Student: The target is a histidine kinase domain-containing protein from Methanobacterium.

Target sequence: MAMIYEKLYQSPDLTHLNIKSYVESFVSNLFFLYGVETGTIQTQIEVSDIEMGIDTAIPLGLIINELVTNSLKYAFPEGAKEKKLKISLTKNGELFKLEIADNGVGILESELENPKTLGLQLVKNLVNQLNGTMNINVDNGTMVEVLFEELKYKKRI

Starting binder: SEEKRKKLRKYNDQMMDAAYKILALVQEKEANPNMTEEEYRRRWRAIDKIPIDKMVRFFIVAAQ

Co-folded model of the target and the binder:
Amino acid sequence: MAMIYEKLYQSPDLTHLNIKSYVESFVSNLFFLYGVETGTIQTQIEVSDIEMGIDTAIPLGLIINELVTNSLKYAFPEGAKEKKLKISLTKNGELFKLEIADNGVGILESELENPKTLGLQLVKNLVNQLNGTMNINVDNGTMVEVLFEELKYKKRI
Amino acid sequence: SEEKRKKLRKYNDQMMDAAYKILALVQEKEANPNMTEEEYRRRWRAIDKIPIDKMVRFFIVAAQ
Repeated sequence: MAMIYEKLYQSPDLTHLNIKSYVESFVSNLFFLYGVETGTIQTQIEVSDIEMGIDTAIPLGLIINELVTNSLKYAFPEGAKEKKLKISLTKNGELFKLEIADNGVGILESELENPKTLGLQLVKNLVNQLNGTMNINVDNGTMVEVLFEELKYKKRI
Repeated sequence: SEEKRKKLRKYNDQMMDAAYKILALVQEKEANPNMTEEEYRRRWRAIDKIPIDKMVRFFIVAAQ
């Protein structure tokens, strides 16, 4: 508790965050939290050298948290082999593209059409707060694509 | 370490609990034609968002 508060007093410029480092740290801590042993999931993190403000980074981090957690908890049943997880965040012009993909069992079609889990409902809500769009493709696993632009105004989570 | 993992899990859970409270409010507004925009904003402001801010700032600092 005290150590977290002490680090916050030394926080960097919150309007121009290094997103590559933020995403890498976020994913690394999720793997640590869920006890993922090194090398058991082939993980590819491809994040462009981009910056964004904290008001955009907050909903982005929550989206990443839910989607990565879903892959870690549900994509790979016991005995699954050659597990893969890809996290990609790129920018072309003003448009950001987040991709999170696993080669697991895939989301059930009924969940895609009428999401009953709170996790997918939360992700859809956060994407809407980013004024973005989301596409989910199920083909030998699940790929979630989120397209958005950086929030230019004060926004709510 | 196991103590560090327990603390991180606690903070992650607190962050996600706050996010789900916000989602529940959004869903209530969508389902309740009697909730005004002013009442929605009041309830939104009342939700404690500190756990979200702490975890996000923690990851920013950890990325240093």

Tutor: All structures and binding effects here are computed predictions, not measurements.

Student: The first trial is p.Met15Leu/p.Val26Ala/p.Ala62Val. Binder Met15 rests against target Leu62, while Val26 and Ala62 graze target Asn125 and Ser25. Would this be predicted to mature affinity?

Tutor: No, predicted affinity stays about flat, so the starting binder remains the template, our best design so far. The pose shifts, but Leu15 still meets target Leu62, suggesting a comparable hydrophobic fit. Ala26 has no lasting contact, and Val62 only brushes the target.

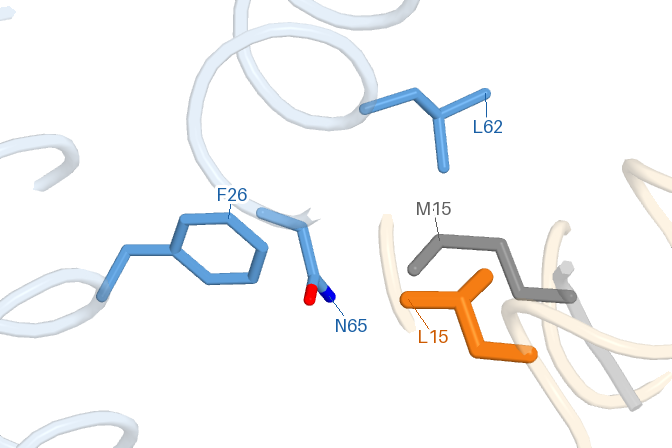
The p.Met15Leu edit near target Phe26, Leu62 and Asn65, with the old side chain gray, the new one orange and target residues blue. Each close-up shows one of several predicted models, with close polar atoms joined by dashes; the text follows the consensus of the predictions, so the two can differ.

Student: In the binder's first helix, Arg9 touches target Leu33 and Ile22 touches target Ile157. Is the p.Arg9Val/p.Ile22Phe variant expected to bind more tightly than the template?

Tutor: No, about as tightly in the prediction. Val9 keeps target Leu33, Phe22 finds no stable partner, and binder Arg5 loses a hydrogen bond to the target backbone. The lost contacts seem dispensable here.

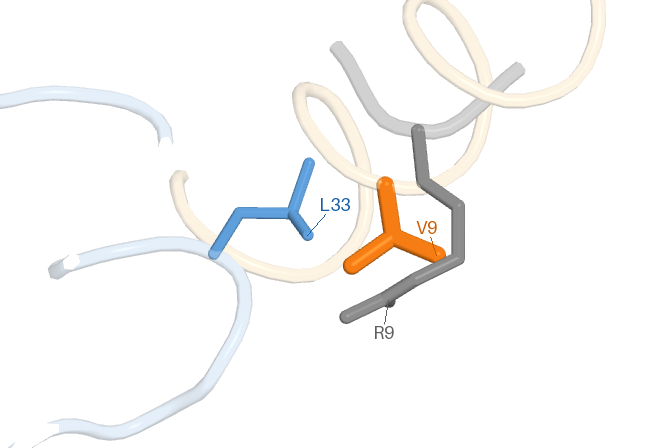
The p.Arg9Val edit beside target Leu33.

Student: In the second helix, Lys54 lies against target Tyr5 and Ala63 against target Ser21. Is predicted binding gained or reduced with p.Lys54Glu/p.Ala63Lys?

Tutor: Neither; it's essentially unchanged. Lys63 adds a salt bridge to target Glu24, while Glu54 only skims target Tyr5. The effects may cancel, or both may be small.

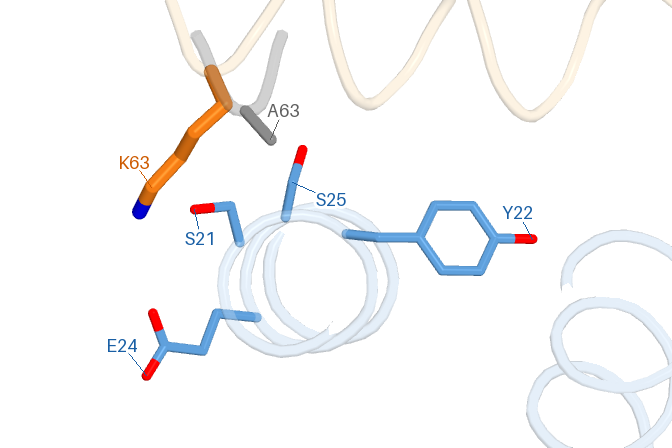
The p.Ala63Lys edit with target Ser21, Tyr22, Glu24 and Ser25.

Student: Suppose the template acquires p.Arg5Pro/p.Phe59Ile/p.Ala63Glu. Besides Ala63, that replaces Arg5, which contacts target Phe32 and Leu33, and Phe59, which meets target Tyr22, Ser25, Phe26 and Asn29. Which way would binding move?

Tutor: Probably nowhere; the prediction stays flat. Pro5 loses arginine's hydrogen bond to the target backbone, but Glu63 forms one with target Ser25. Ile59 retains most of phenylalanine's partners, which may explain the tolerance.

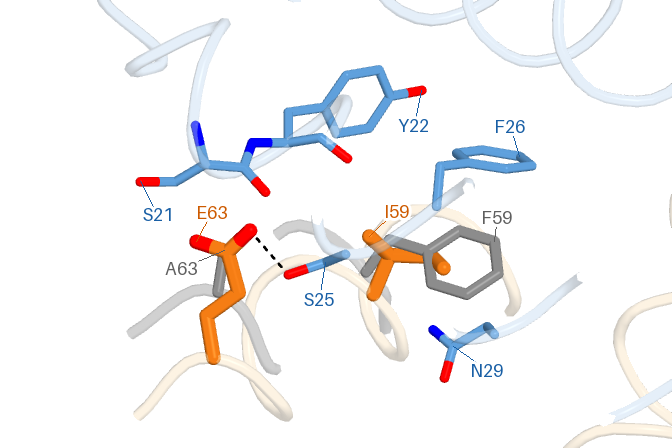
The p.Phe59Ile/p.Ala63Glu edits with target Ser21, Tyr22, Ser25, Phe26 and Asn29.

Student: Would p.Arg9Met/p.Val26Asp count as affinity-maturing? Binder Arg9 leans on target Leu33, and Val26 hardly reaches target Asn125.

Tutor: Yes, it is predicted to mature affinity, and both edits enter the template. Met9 touches target Leu33 and Tyr34, while Asp26 hydrogen-bonds to target Asn125 and forms a salt bridge with target Arg156. A flexible hydrophobic chain plausibly suits the first patch and a carboxylate the second, but neither edit can take sole credit.

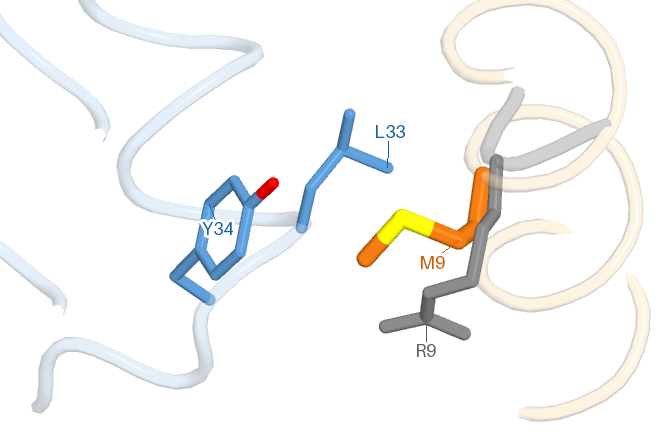
The p.Arg9Met edit beside target Leu33 and Tyr34.

Student: Binder Arg5 now hydrogen-bonds to the backbone of target Phe32 and Leu33, Arg57 touches target Leu8, and Phe59 sits by target Tyr22 and Phe26. Does p.Arg5Met/p.Arg57Trp/p.Phe59Val bind more tightly in the model?

Tutor: No, far less tightly, as modelled. The binder shifts: Met5 lacks those hydrogen bonds, Trp57 has no consistent contact, and Val59 leaves target Phe26 for a patch including Leu17 and Ile54. Valine may be too small for phenylalanine's place, though any of the edits could contribute.

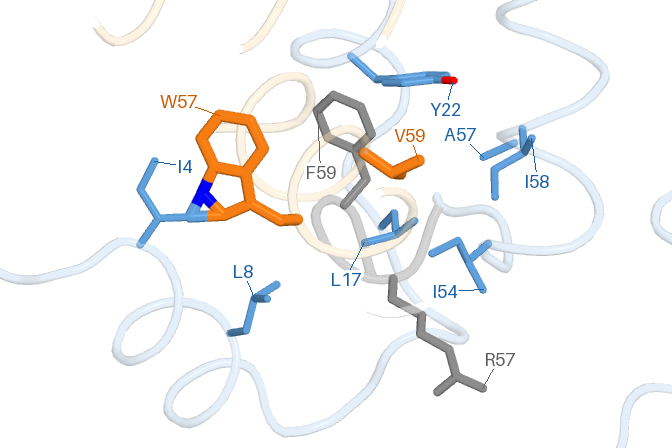
The p.Arg57Trp/p.Phe59Val edits near target Leu8, Leu17, Tyr22, Ile54 and Ile58, with the old binder overlaid on the new pose.

Student: Binder Tyr40 hydrogen-bonds to target Arg156, and Val56 contacts target Tyr22 and Ile58. Is binding gained or reduced with p.Tyr40Phe/p.Val56Ala?

Tutor: Reduced, according to the prediction. Phe40 lacks the hydroxyl for that bond, and Ala56 keeps only target Ile58. Either the missing bond or the thinner packing could be responsible.

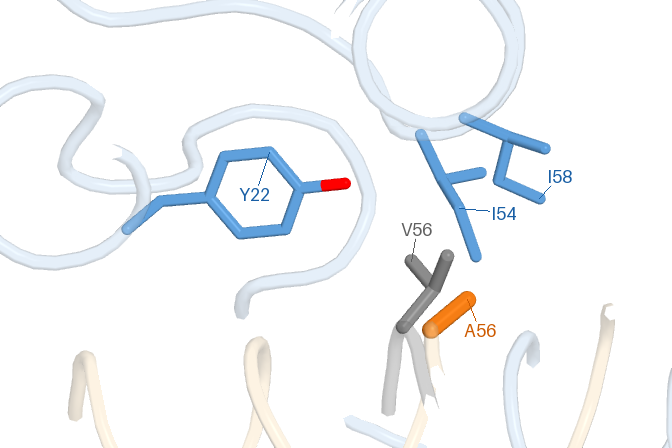
The p.Val56Ala edit with target Tyr22, Ile54 and Ile58.

Student: Binder Met15 nestles against target Phe26 and Leu62, and Asp26 pairs with target Asn125 and Arg156. If the template takes on p.Met15Phe/p.Asp26Val, where would predicted binding go?

Tutor: Downward, most likely, and a long way. Phe15 keeps the same partners, but Val26 loses the hydrogen bond and salt bridge. That loss may matter in this pose, and a rigid ring may fit less well than methionine.

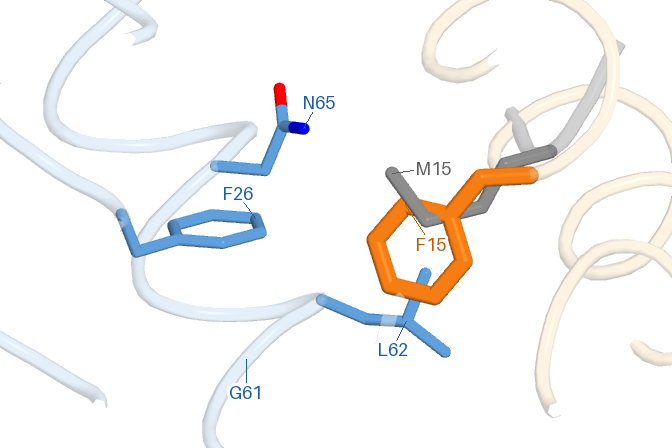
The p.Met15Phe edit among target Phe26, Gly61, Leu62 and Asn65.

Student: Would p.Lys6Arg/p.Tyr40Phe mature affinity? Binder Lys6 has no regular target contact, and Tyr40 has its bond to target Arg156.

Tutor: No, it erodes predicted affinity. Arg6 remains unengaged, and Phe40 touches target Arg156 without hydrogen bonding. Both trials that remove the hydroxyl fare worse, suggesting it is useful, although neither changes it alone.

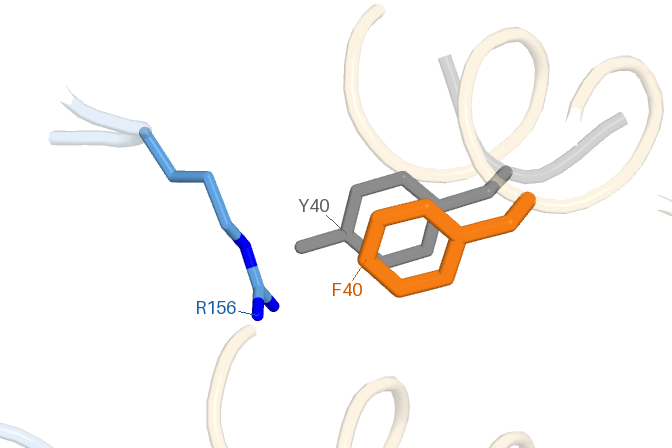
The p.Tyr40Phe edit beside target Arg156.

Student: Binder Val56 meets target Tyr22 and Ile58, while Ile60 meets target Leu17, Tyr22 and Ile54. Does p.Val56Ala/p.Ile60Glu bind more tightly than the template?

Tutor: Yes, it is predicted to bind more tightly, and it becomes the template. The pose changes: Ala56 moves to target Met1, Glu60 has no settled partner, binder Ile52 reaches target Ile54 and Ile58, and binder Trp44 gains target Lys154. A charge may steer the helix off its old hydrophobic patch into a better arrangement. Ala56 also appears in an earlier losing variant, so context probably matters.

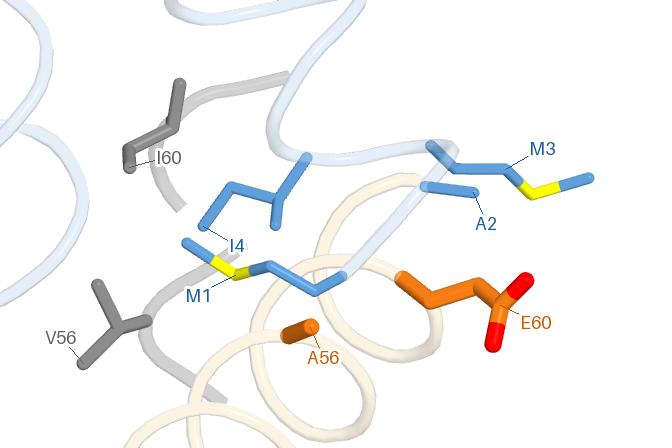
The p.Val56Ala/p.Ile60Glu edits near target Met1, Ala2, Met3 and Ile4, with the old binder overlaid on the new pose.

Student: Binder Met9 touches target Leu33, Ala19 faces target Leu122, and Leu23 lies among target Gln121, Leu122 and Asn125. Is binding gained or reduced with p.Met9Val/p.Ala19Val/p.Leu23Phe?

Tutor: Greatly reduced in the prediction, with no pose reliable enough to read contacts from. Since an earlier trial tolerates Val9, crowding from the larger residues at 19 and 23 is a reasonable guess.

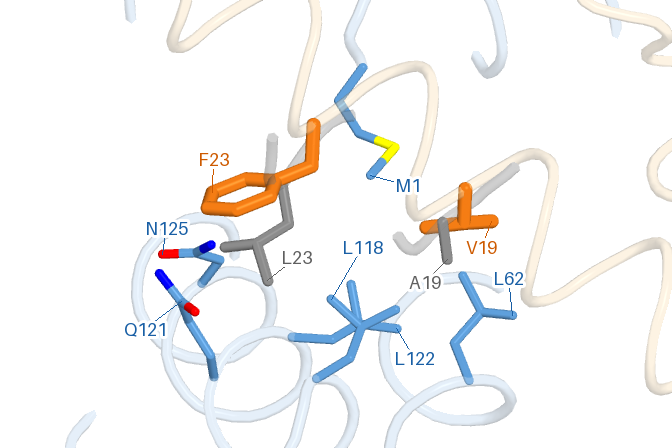
The p.Ala19Val/p.Leu23Phe edits with target Leu62, Leu118, Gln121, Leu122 and Asn125.

Student: Neither Glu30 nor Arg57 of the binder steadily touches the target now. Which way would p.Glu30Lys/p.Arg57Gln move predicted binding?

Tutor: Probably nowhere; it stays about level. Lys30 and Gln57 also lack partners, which is presumably why their charge matters little.

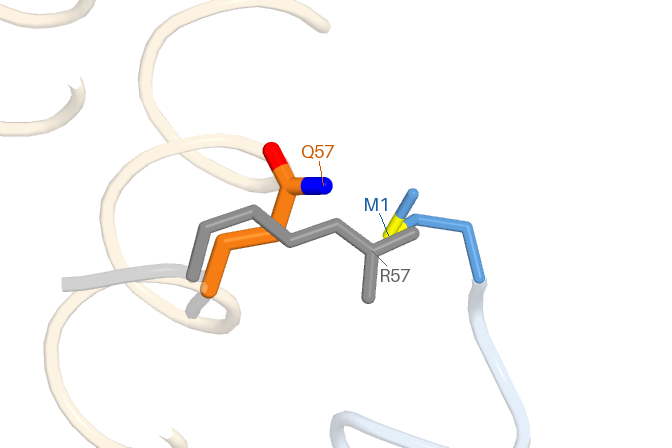
The p.Arg57Gln edit near target Met1.

Student: Would p.Met9Arg/p.Asp26Val, restoring the starting residues, be affinity-maturing? Binder Met9 contacts target Leu33, and Asp26 hydrogen-bonds to target Asn125.

Tutor: No, computed affinity stays roughly flat, and the template keeps Met9 and Asp26. Arg9 still reaches target Leu33, and Val26 grazes target Asn125. This template already lacks the pair's earlier contacts with target Tyr34 and Arg156, so there may be little left to lose.

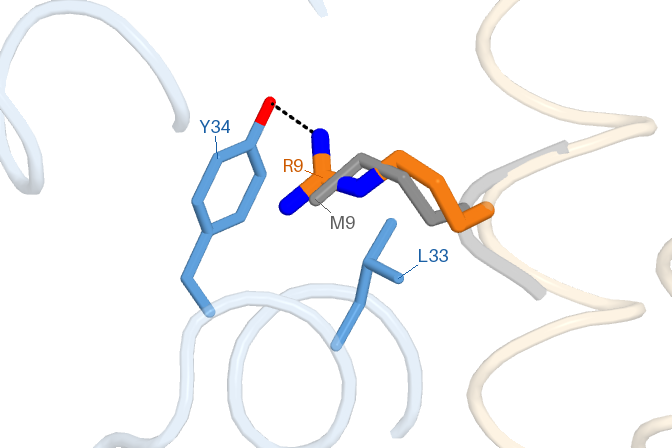
The p.Met9Arg edit beside target Leu33 and Tyr34.

Student: Binder Arg5 lies along target Phe32 and Leu33, Gln27 hydrogen-bonds to target Gln121, and Phe59 contacts target Ile4, Tyr22, Ser25 and Phe26. Does p.Arg5Val/p.Gln27Leu/p.Phe59Ile bind more tightly?

Tutor: No, it is expected to bind far less tightly. Val5 loses target Leu33, Leu27 cannot make the hydrogen bond, and Ile59 slides toward target Ile54 and Ile58 as the binder repositions. An earlier variant tolerates Ile59, so the cost may come from the accompanying edits or this template's different pose.

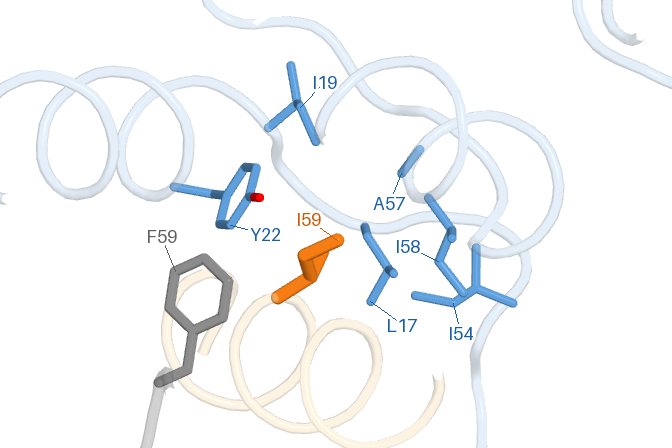
The p.Phe59Ile edit near target Tyr22, Ile54, Ala57 and Ile58, with the old binder overlaid on the new pose.

Student: Binder Met9 rests on target Leu33, and Met55 reaches among target Tyr22, Phe26, Ile58, Gly61 and Leu62. Is predicted binding gained or reduced with p.Met9Ile/p.Met55Trp?

Tutor: Reduced, by a large margin. Ile9 keeps target Leu33, but the pose moves and Trp55 retains only target Ile58. The bulky indole probably cannot enter a recess that accommodates slender methionine.

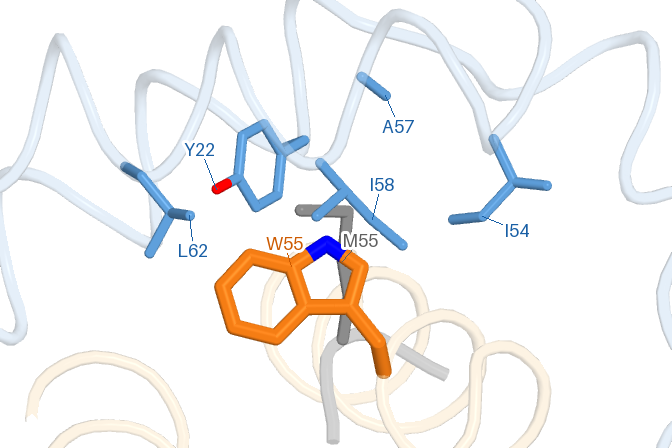
The p.Met55Trp edit near target Tyr22, Ile54, Ile58 and Leu62, with the old binder overlaid on the new pose.

Student: Binder Ala24 and Lys29 have no stable target contacts, and Pro51 touches target Leu62. If the template acquires p.Ala24Phe/p.Lys29Tyr/p.Pro51Leu, which way would predicted binding move?

Tutor: Upward, most likely, and all three edits are kept. Phe24 reaches target Leu118, Leu51 stays on target Leu62, and Tyr29 remains unengaged. Binder Asp53 also gains a hydrogen bond to target Tyr9. Added hydrophobic coverage may help, as may replacing proline in a helix, but their shares are unresolved.

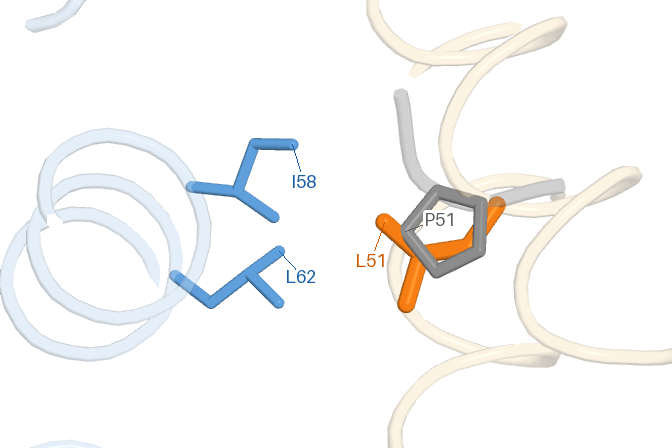
The p.Pro51Leu edit beside target Ile58 and Leu62.

Student: Which design is best overall?

Tutor: The one carrying p.Arg9Met/p.Ala24Phe/p.Val26Asp/p.Lys29Tyr/p.Pro51Leu/p.Val56Ala/p.Ile60Glu. It is predicted to bind far better than the start, with a confidently modelled interface.

Final binder: SEEKRKKLMKYNDQMMDAAYKILFLDQEYEANPNMTEEEYRRRWRAIDKILIDKMARFFEVAAQ

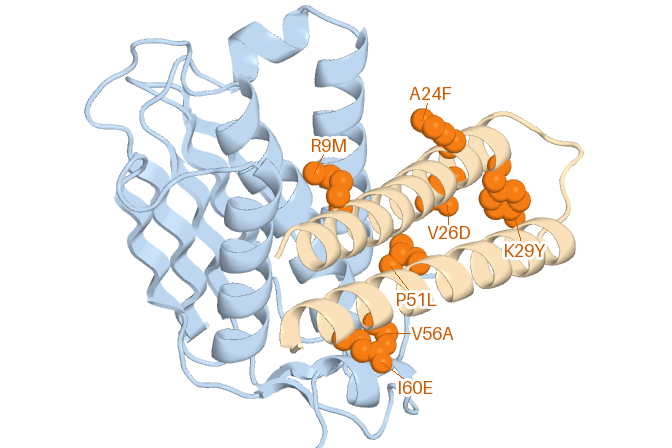
The final complex, with the target pale blue, the binder pale orange and side chains that differ from the start as orange spheres.

Student: What does this target want from a binder?

Tutor: The predictions favor closely fitted hydrophobic side chains on both helices. On the first, Leu8 and Met9 cover target Leu33, Met15 meets target Phe26 and Leu62, and Ala19, Leu23 and Phe24 line the patch around target Leu118 and Leu122. On the second, Leu51 and Ile52 cover target Leu62 and Ile58, while flexible Met55 and aromatic Phe59 engage target Tyr22 and Phe26.

The favored design adds polar partners: binder Asn12, Tyr20, Asp26, Gln27 and Asp53 hydrogen-bond to target Asn65, Glu66, Asn125, Gln121 and Tyr9, respectively, and binder Asp48 pairs with target Lys154 and Arg156. Of these, only positions 26 and 27 are varied in the trials.

Because edits come in groups, the cautions are inferences. The predictions lean against extra bulk at binder positions 15, 19, 23 and 55, and against removing the Tyr40 hydroxyl. Replacing Arg5 while shrinking Phe59 is neutral at best, whereas position 9 accepts several side chains. Each contact is best judged in its current pose, since its predicted value can change when the binder moves.